# A helical minibinder against a response regulatory domain

Target, a response regulatory domain-containing protein from Alphaproteobacteria: MTERRRSRPPLILVVDDEAPLRMLAADIFEDAGYEVIAAASGPEALVLLNTRSDVRAVVTDVQMPGDPDGLGLARAFRERCPDCAIVVVSGRALPSAQELAADAAFMAKPYDTREIVATVDRLLAPTA

Starting minibinder, 64 residues: PSEIEERLRRFESFEEHMERLARKVAEENPDPKRRRDILYDFRRLQEKQYEEHRRNLEELYRQQ

## The site

The target offered a hydrophobic helix face made of Pro20, Leu21, Met23 and Leu24, flanked by acidic Glu18 and Asp27. Beside it, a loop carrying Pro110, Tyr111 and Asp112 led into another helix at Thr113.

The starting binder laid two helices across this surface. The first supplied Arg10, Phe11, Phe14, His17, Met18, Leu21 and Lys24, and the second supplied Asp41, Phe42, Leu45 and Lys48. All structures and effects on binding described here were computed, and none was measured. Each candidate was built on and compared with the current lead, initially the starting design.

## The hydrophobic face and its acidic borders

L21W/D41W/N56Q was predicted to be a large regression from the current lead. Binder Leu21 had packed against target Met23, Leu24 and Asp27, and binder Asp41 against target Pro20, while binder Asn56 had no stable contact. The candidate could not be placed reliably on the target. The tryptophans may have crowded the helix face, though no swap was tested alone.

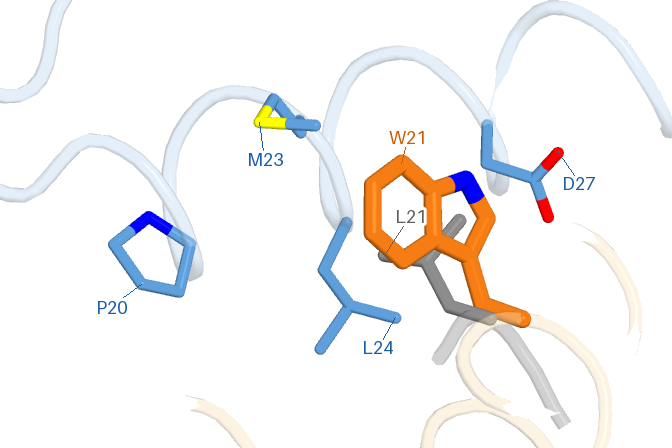
L21W beside target Pro20, Met23, Leu24 and Asp27, with the old side chain gray, the new one orange and target residues blue. Each close-up shows one of several predicted models, with close polar atoms joined by dashes; some don't hold up in repeat predictions, and the text doesn't count them.

With F14V/K24H/D41I, the complex was expected to form far less readily. Binder Phe14 had spanned target Leu21, Leu24 and Pro110, binder Lys24 had formed a salt bridge with target Asp27, and position 41 again lay over target Pro20. No dependable pose emerged. Valine's shorter reach and histidine's mostly neutral charge were both plausible causes.

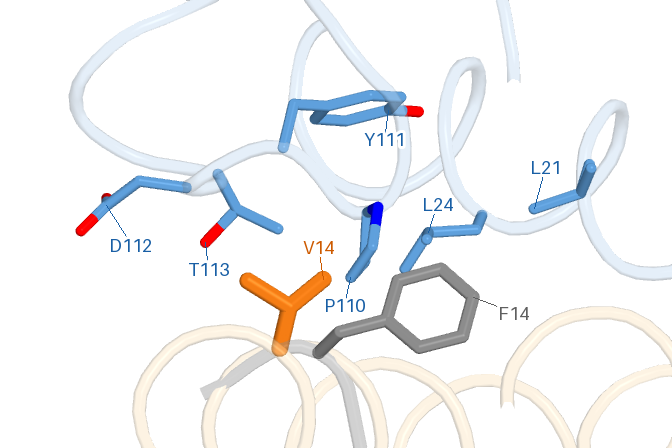
F14V, laid onto the earlier design's pose, near target Leu21, Leu24 and Pro110.

The predicted effect of R10L on affinity was negligible. Leucine rested against target Asp112 just as the binder's arginine had, suggesting that this contact did not depend on a positive charge. The swap was not kept.

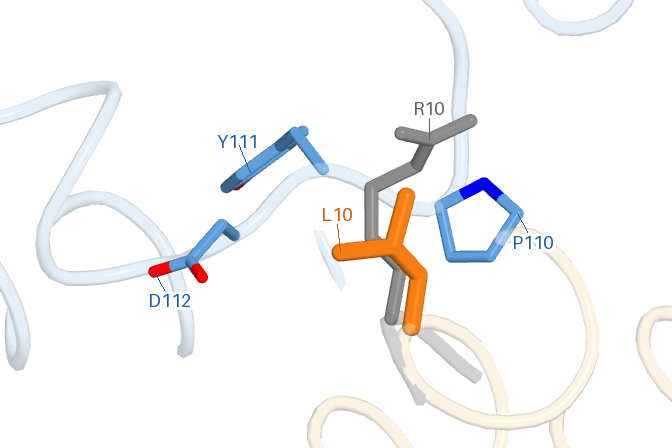
R10L beside target Pro110, Tyr111 and Asp112.

R10H/L45D was a large predicted loss for binding. Binder Arg10 had touched target Asp112, and binder Leu45 had covered target Glu18, Pro20 and Leu21, but the candidate's placement was uncertain. Aspartate offers little nonpolar surface and would hold its charge close to the backbone, perhaps a poor fit for that patch. The histidine could also have contributed.

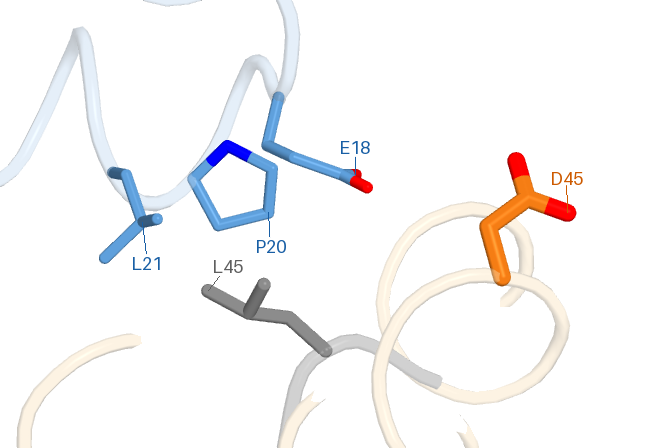
L45D, laid onto the earlier design's pose, near target Glu18, Pro20 and Leu21.

The F14Y/K24R/K48R variant showed reduced binding in the prediction. These conservative swaps altered the binder's ring over target Leu21, Leu24 and Pro110, along with the lysines paired with target Asp27 and Glu18. No reliable pose remained. Tyrosine's hydroxyl may have been awkward among nonpolar neighbours, or the arginines may have fitted less well despite keeping the charge.

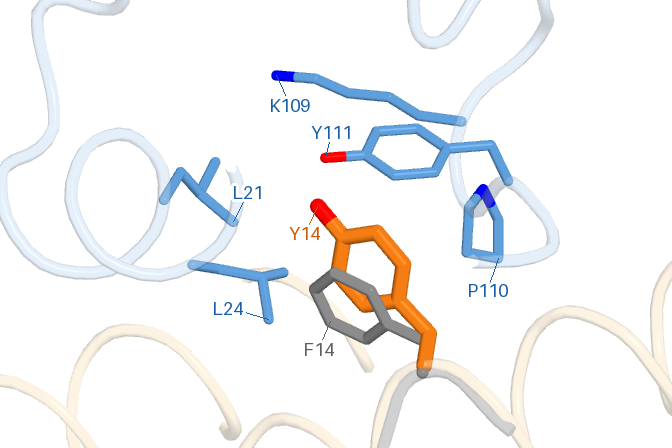
F14Y among target Leu21, Leu24, Lys109, Pro110 and Tyr111.

## Between the target's helix and the Pro110 loop

F14M/R23H was a predicted improvement and became the current lead. Where binder Phe14 had met target Leu21, Leu24 and Pro110, methionine lay against Pro110 and Tyr111. Binder position 23 had no steady contact before or after. A flexible hydrophobic chain settling against the loop seemed the likelier explanation, though the swaps were not separated.

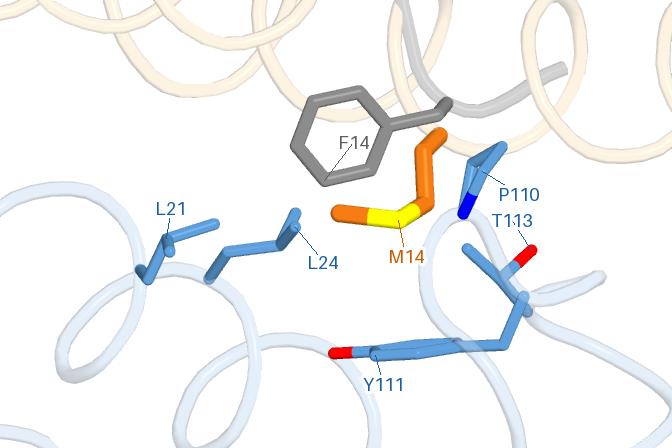
F14M among target Leu21, Leu24, Pro110, Tyr111 and Thr113.

After M18F/Q49E, the complex was predicted to form much less readily. Binder Met18 had nestled among target Pro20, Leu21 and Leu24, while binder Gln49 had only grazed target Leu21. The model found no convincing pose. A rigid ring may have been too bulky at 18, or a new charge at 49 unwelcome beside a leucine.

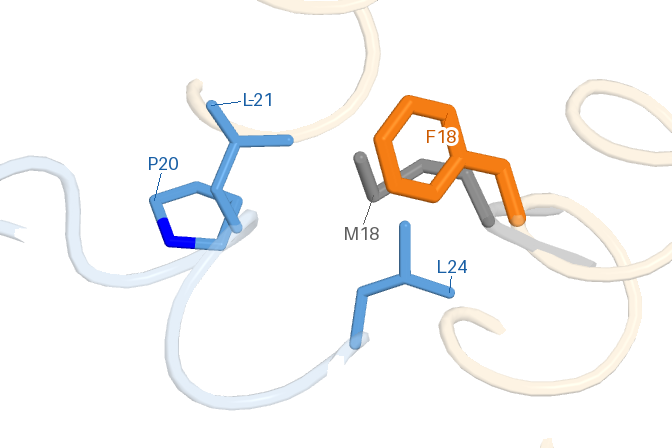
M18F beside target Pro20, Leu21 and Leu24.

The expected effect of S2T/M18L on affinity was beneficial, and both swaps were carried forward. Binder Leu18 kept methionine's contacts with target Pro20, Leu21 and Leu24, and binder position 2 remained without a partner. The contacts did not explain the gain, although leucine might fill the same space with less flexibility to lose on binding.

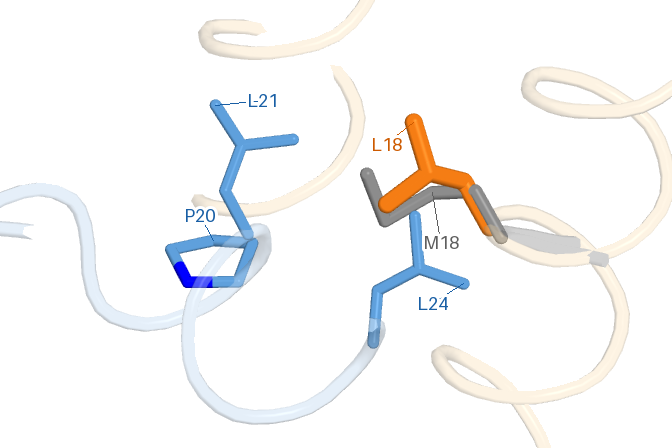
M18L beside target Pro20, Leu21 and Leu24.

R10I was a predicted gain for binding and joined the current lead. By then, binder Arg10 packed against target Tyr111 and Asp112 and formed a salt bridge with Glu115. Isoleucine gave up the bridge but extended the packing to Pro110. Binder Ser13 also lost its contacts with target Asp112 and Thr113, and binder Glu6 came near the like charge of Asp112. Better packing on the loop apparently outweighed these costs. The earlier leucine had been tested on a different background, so the two were not directly comparable.

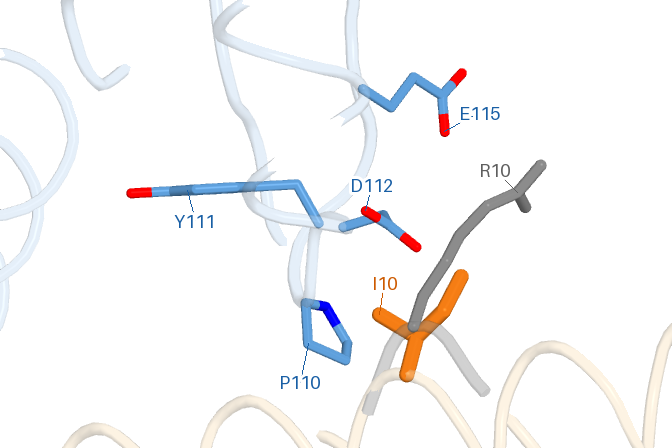
R10I beside target Pro110, Tyr111, Asp112 and Glu115.

## The Glu18 edge and the binder's second helix

The I10N/L45E/E52I variant showed improved binding in the model and became the current lead. Binder Asn10 retained target Tyr111 and Asp112 but let go of Pro110. Binder Glu45 preserved leucine's packing on target Glu18, Pro20 and Leu21, despite bringing like charges together. Binder Ile52 reached target Gly91, where glutamate had made no lasting contact.

Elsewhere, binder Ser13 regained its packing on target Asp112 and its hydrogen bond to the Thr113 backbone, while binder Glu6 traded proximity to target Asp112 for proximity to Glu115. The new packing or the restored hydrogen bond could have helped, but no individual swap could be credited.

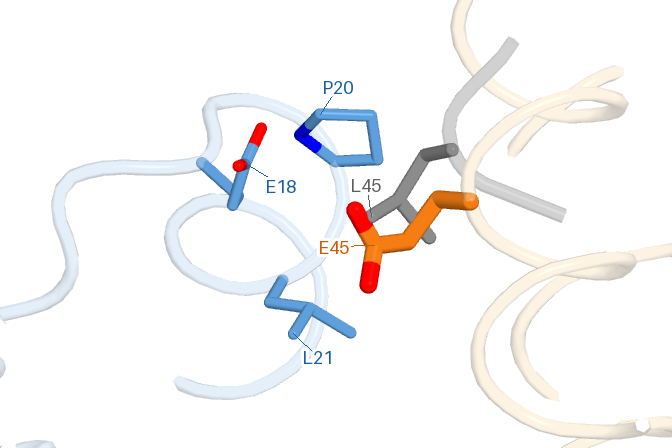
L45E beside target Glu18, Pro20 and Leu21.

L21E/F42L/K48F was, by prediction, a severe regression from the current lead. Binder Leu21 had lain on target Met23, Leu24 and Asp27, Phe42 on target Pro20 and Met23, and Lys48 had paired with target Glu18. The candidate had no trustworthy pose. Putting an acid beside Asp27, shrinking a hydrophobic contact and removing a salt bridge could each have hurt.

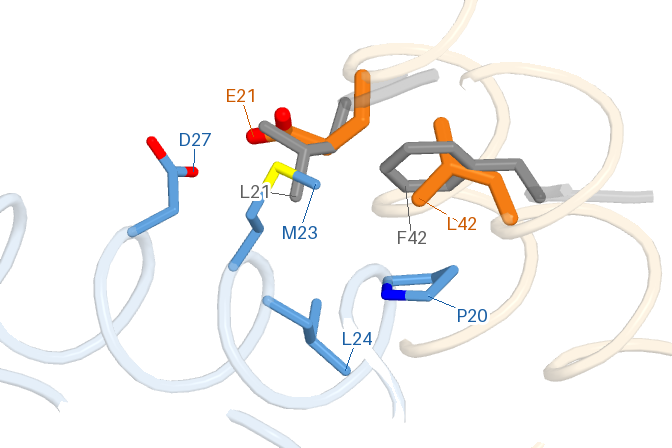
L21E and F42L, laid onto the earlier design's pose, near target Pro20, Met23, Leu24 and Asp27.

With R54E, the complex was expected to form about as readily as before. Neither side chain at binder position 54 engaged the target consistently, which probably explained why a charge reversal mattered so little. The current lead stood.

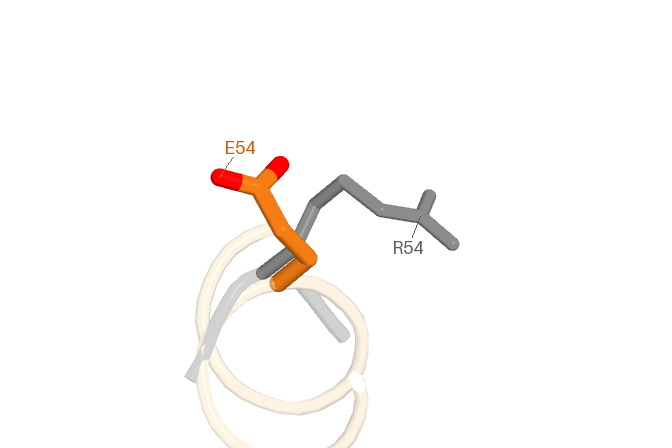
R54E, with no target residue close enough to be drawn.

The computed effect of E45K on affinity was strongly detrimental. Binder Glu45 had sat against target Glu18, Pro20 and Leu21, so lysine might have seemed a natural partner for the acid, yet the pose became unreliable. The contacts did not explain this. Since both leucine and glutamate had been accommodated, pairing opposite charges was evidently a poor guide here.

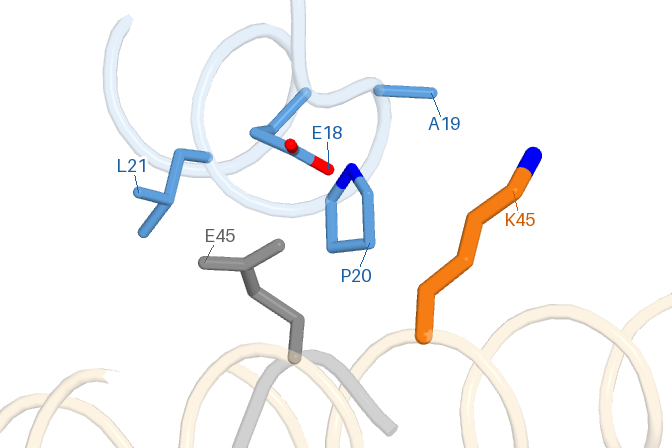
E45K beside target Glu18, Ala19, Pro20 and Leu21.

## The binder's periphery and the contact helices

E19D/E51A/E58D was predicted to be binding-neutral and was not kept. None of these binder positions had a regular target partner before or after, so shortening or removing their acidic side chains probably left the interface undisturbed.

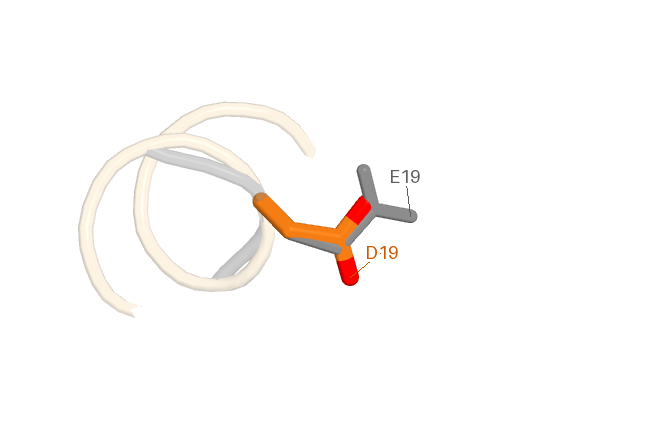
E19D, with no target residue near enough to be drawn.

The A22M/D37Q variant showed essentially unchanged binding in the prediction and was also set aside. Both binder positions stayed without stable target contacts. The added hydrophobic bulk at 22 apparently found nothing on the target to cover.

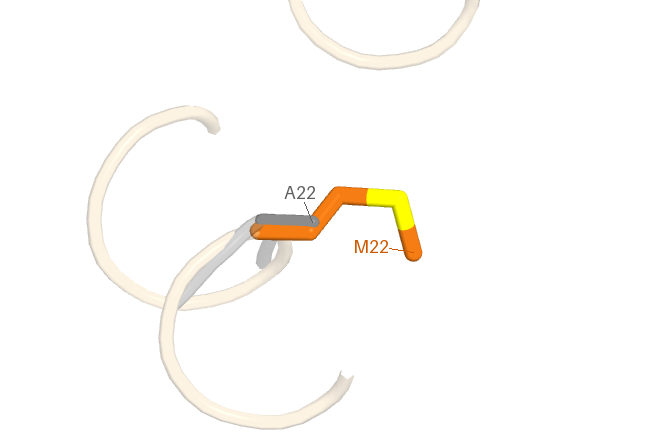
A22M, with no target residue close enough to be shown.

S13E/L18V/H53W was modelled as a large regression from the current lead. Binder Glu13 formed a salt bridge with target Arg114 but lost serine's packing on Asp112 and hydrogen bonding to Thr113. Binder Val18 reached only target Leu24, where leucine had also covered Pro20 and Leu21. Binder Trp53 touched target Pro110, as histidine had.

Binder Asn10 gained a hydrogen bond to target Asp112 and binder Gln49 packed on target Leu21, while binder Glu6 moved away from target Glu115. However, binder Asn10 and Met14 both lost target Tyr111. The new interactions seemingly could not repay the lost close fit.

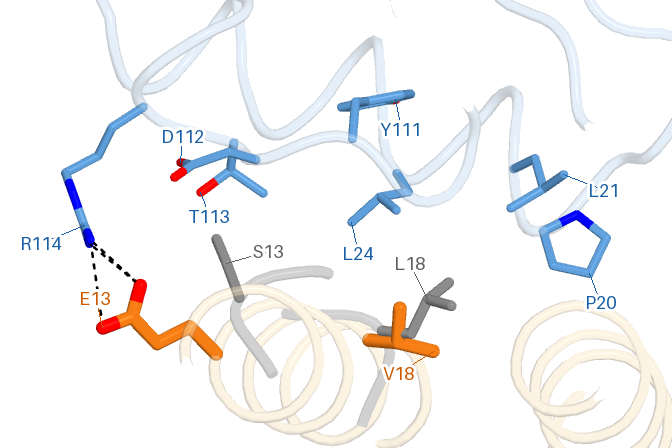
S13E and L18V near target Pro20, Leu21, Leu24, Asp112, Thr113 and Arg114.

With F11G/F42Y/E45Q, the complex was predicted to form far less readily, and no pose was dependable. Glycine removed the binder ring that had rested on target Pro110 and may have weakened the helix. Tyrosine added a hydroxyl near target Pro20 and Met23, and glutamine neutralized the side chain beside target Glu18. Their separate effects remained unknown.

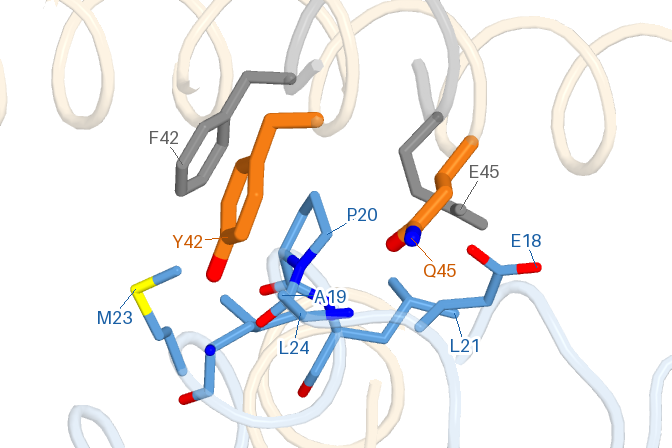
E45Q and F42Y, laid onto the earlier design's pose, near target Glu18, Pro20, Leu21 and Met23.

The predicted effect of V25L/Y40H/L60I on affinity was favorable, and this candidate became the current lead. Binder Leu25 only brushed target Met23, as valine had, and binder positions 40 and 60 had no steady contacts either way. The contacts offered no explanation, though leucine's greater preference for helices may have helped the binder hold its shape.

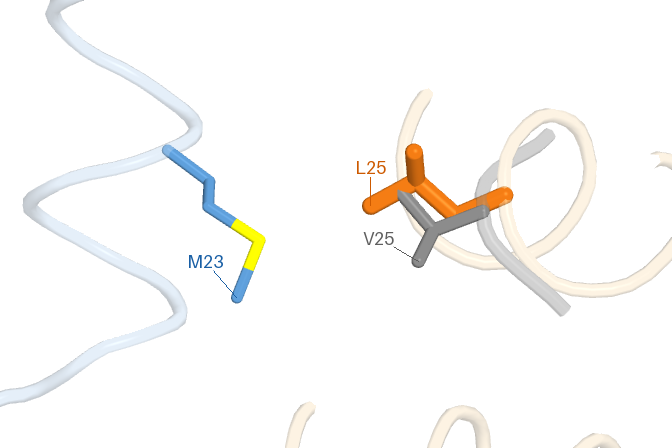
V25L beside target Met23.

H17G/R35Q was a large expected loss for binding. Binder His17 had packed against target Leu24, Ile28 and Thr113 and hydrogen-bonded to Asp27, whereas binder Arg35 had no consistent partner. The candidate could not be positioned with confidence. Losing a ring that linked two target helices was the likelier cause, possibly compounded by glycine's flexibility.

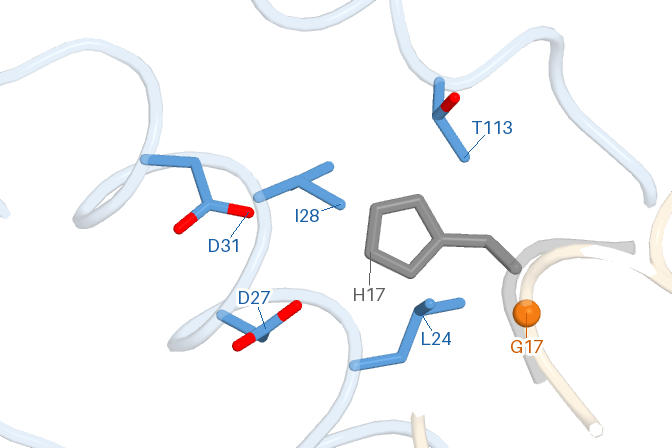
H17G, laid onto the earlier design's pose, near target Leu24, Asp27, Ile28, Asp31 and Thr113.

## The whole interface

The best design was the V25L/Y40H/L60I candidate, which differed from the start by S2T/R10N/F14M/M18L/R23H/V25L/Y40H/L45E/E52I/L60I. Its predicted binding was far better than the starting design's, and its interface was modelled with confidence.

Its sequence: PTEIEERLRNFESMEEHLERLAHKLAEENPDPKRRRDILHDFRREQEKQYEIHRRNLEEIYRQQ

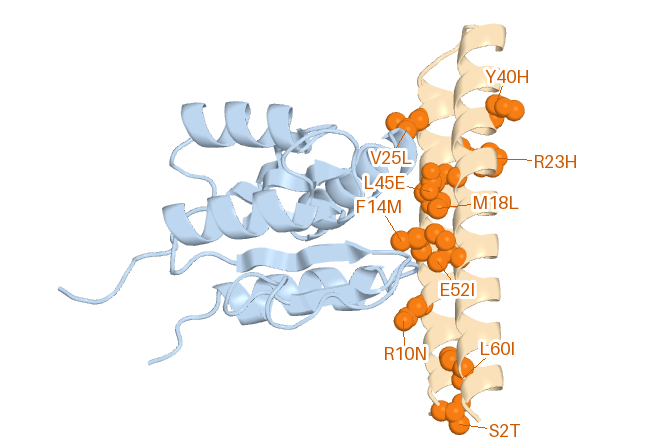
The whole final complex, with the target pale blue, the binder pale orange and the side chains that differ from the start as orange spheres.

The predictions favored well-fitted hydrophobic side chains across target Pro20, Leu21, Met23, Leu24 and the Pro110 loop. Binder Met14 and Leu18 occupied the centre, supported by Phe11, Leu21 and Phe42, with Ile52 reaching target Gly91. Medium-sized, non-aromatic chains appeared to suit the centre best: candidates with valine at 14 or 18, tyrosine at 14 or phenylalanine at 18 all fared worse, though always with other swaps.

Around that core, the favored design used compact polar residues. Binder Ser13 hydrogen-bonded to target Thr113, His17 combined packing with a hydrogen bond to target Asp27, and Asn56 bonded to the target's Lys109 backbone. Binder Arg9, Lys24 and Lys48 paired with target Asp112, Asp27 and Glu18, respectively. Position 10 needed no positive charge, accepting isoleucine or asparagine against the loop, and position 45 accommodated leucine or glutamate.

The predictions argued most directly against lysine at 45. Combined swaps also cautioned against glycine at 11 or 17, tryptophan or an acid at 21, and trading close packing for an extra salt bridge. Changes at peripheral binder positions 19, 22, 37, 51, 54 and 58 made little predicted difference.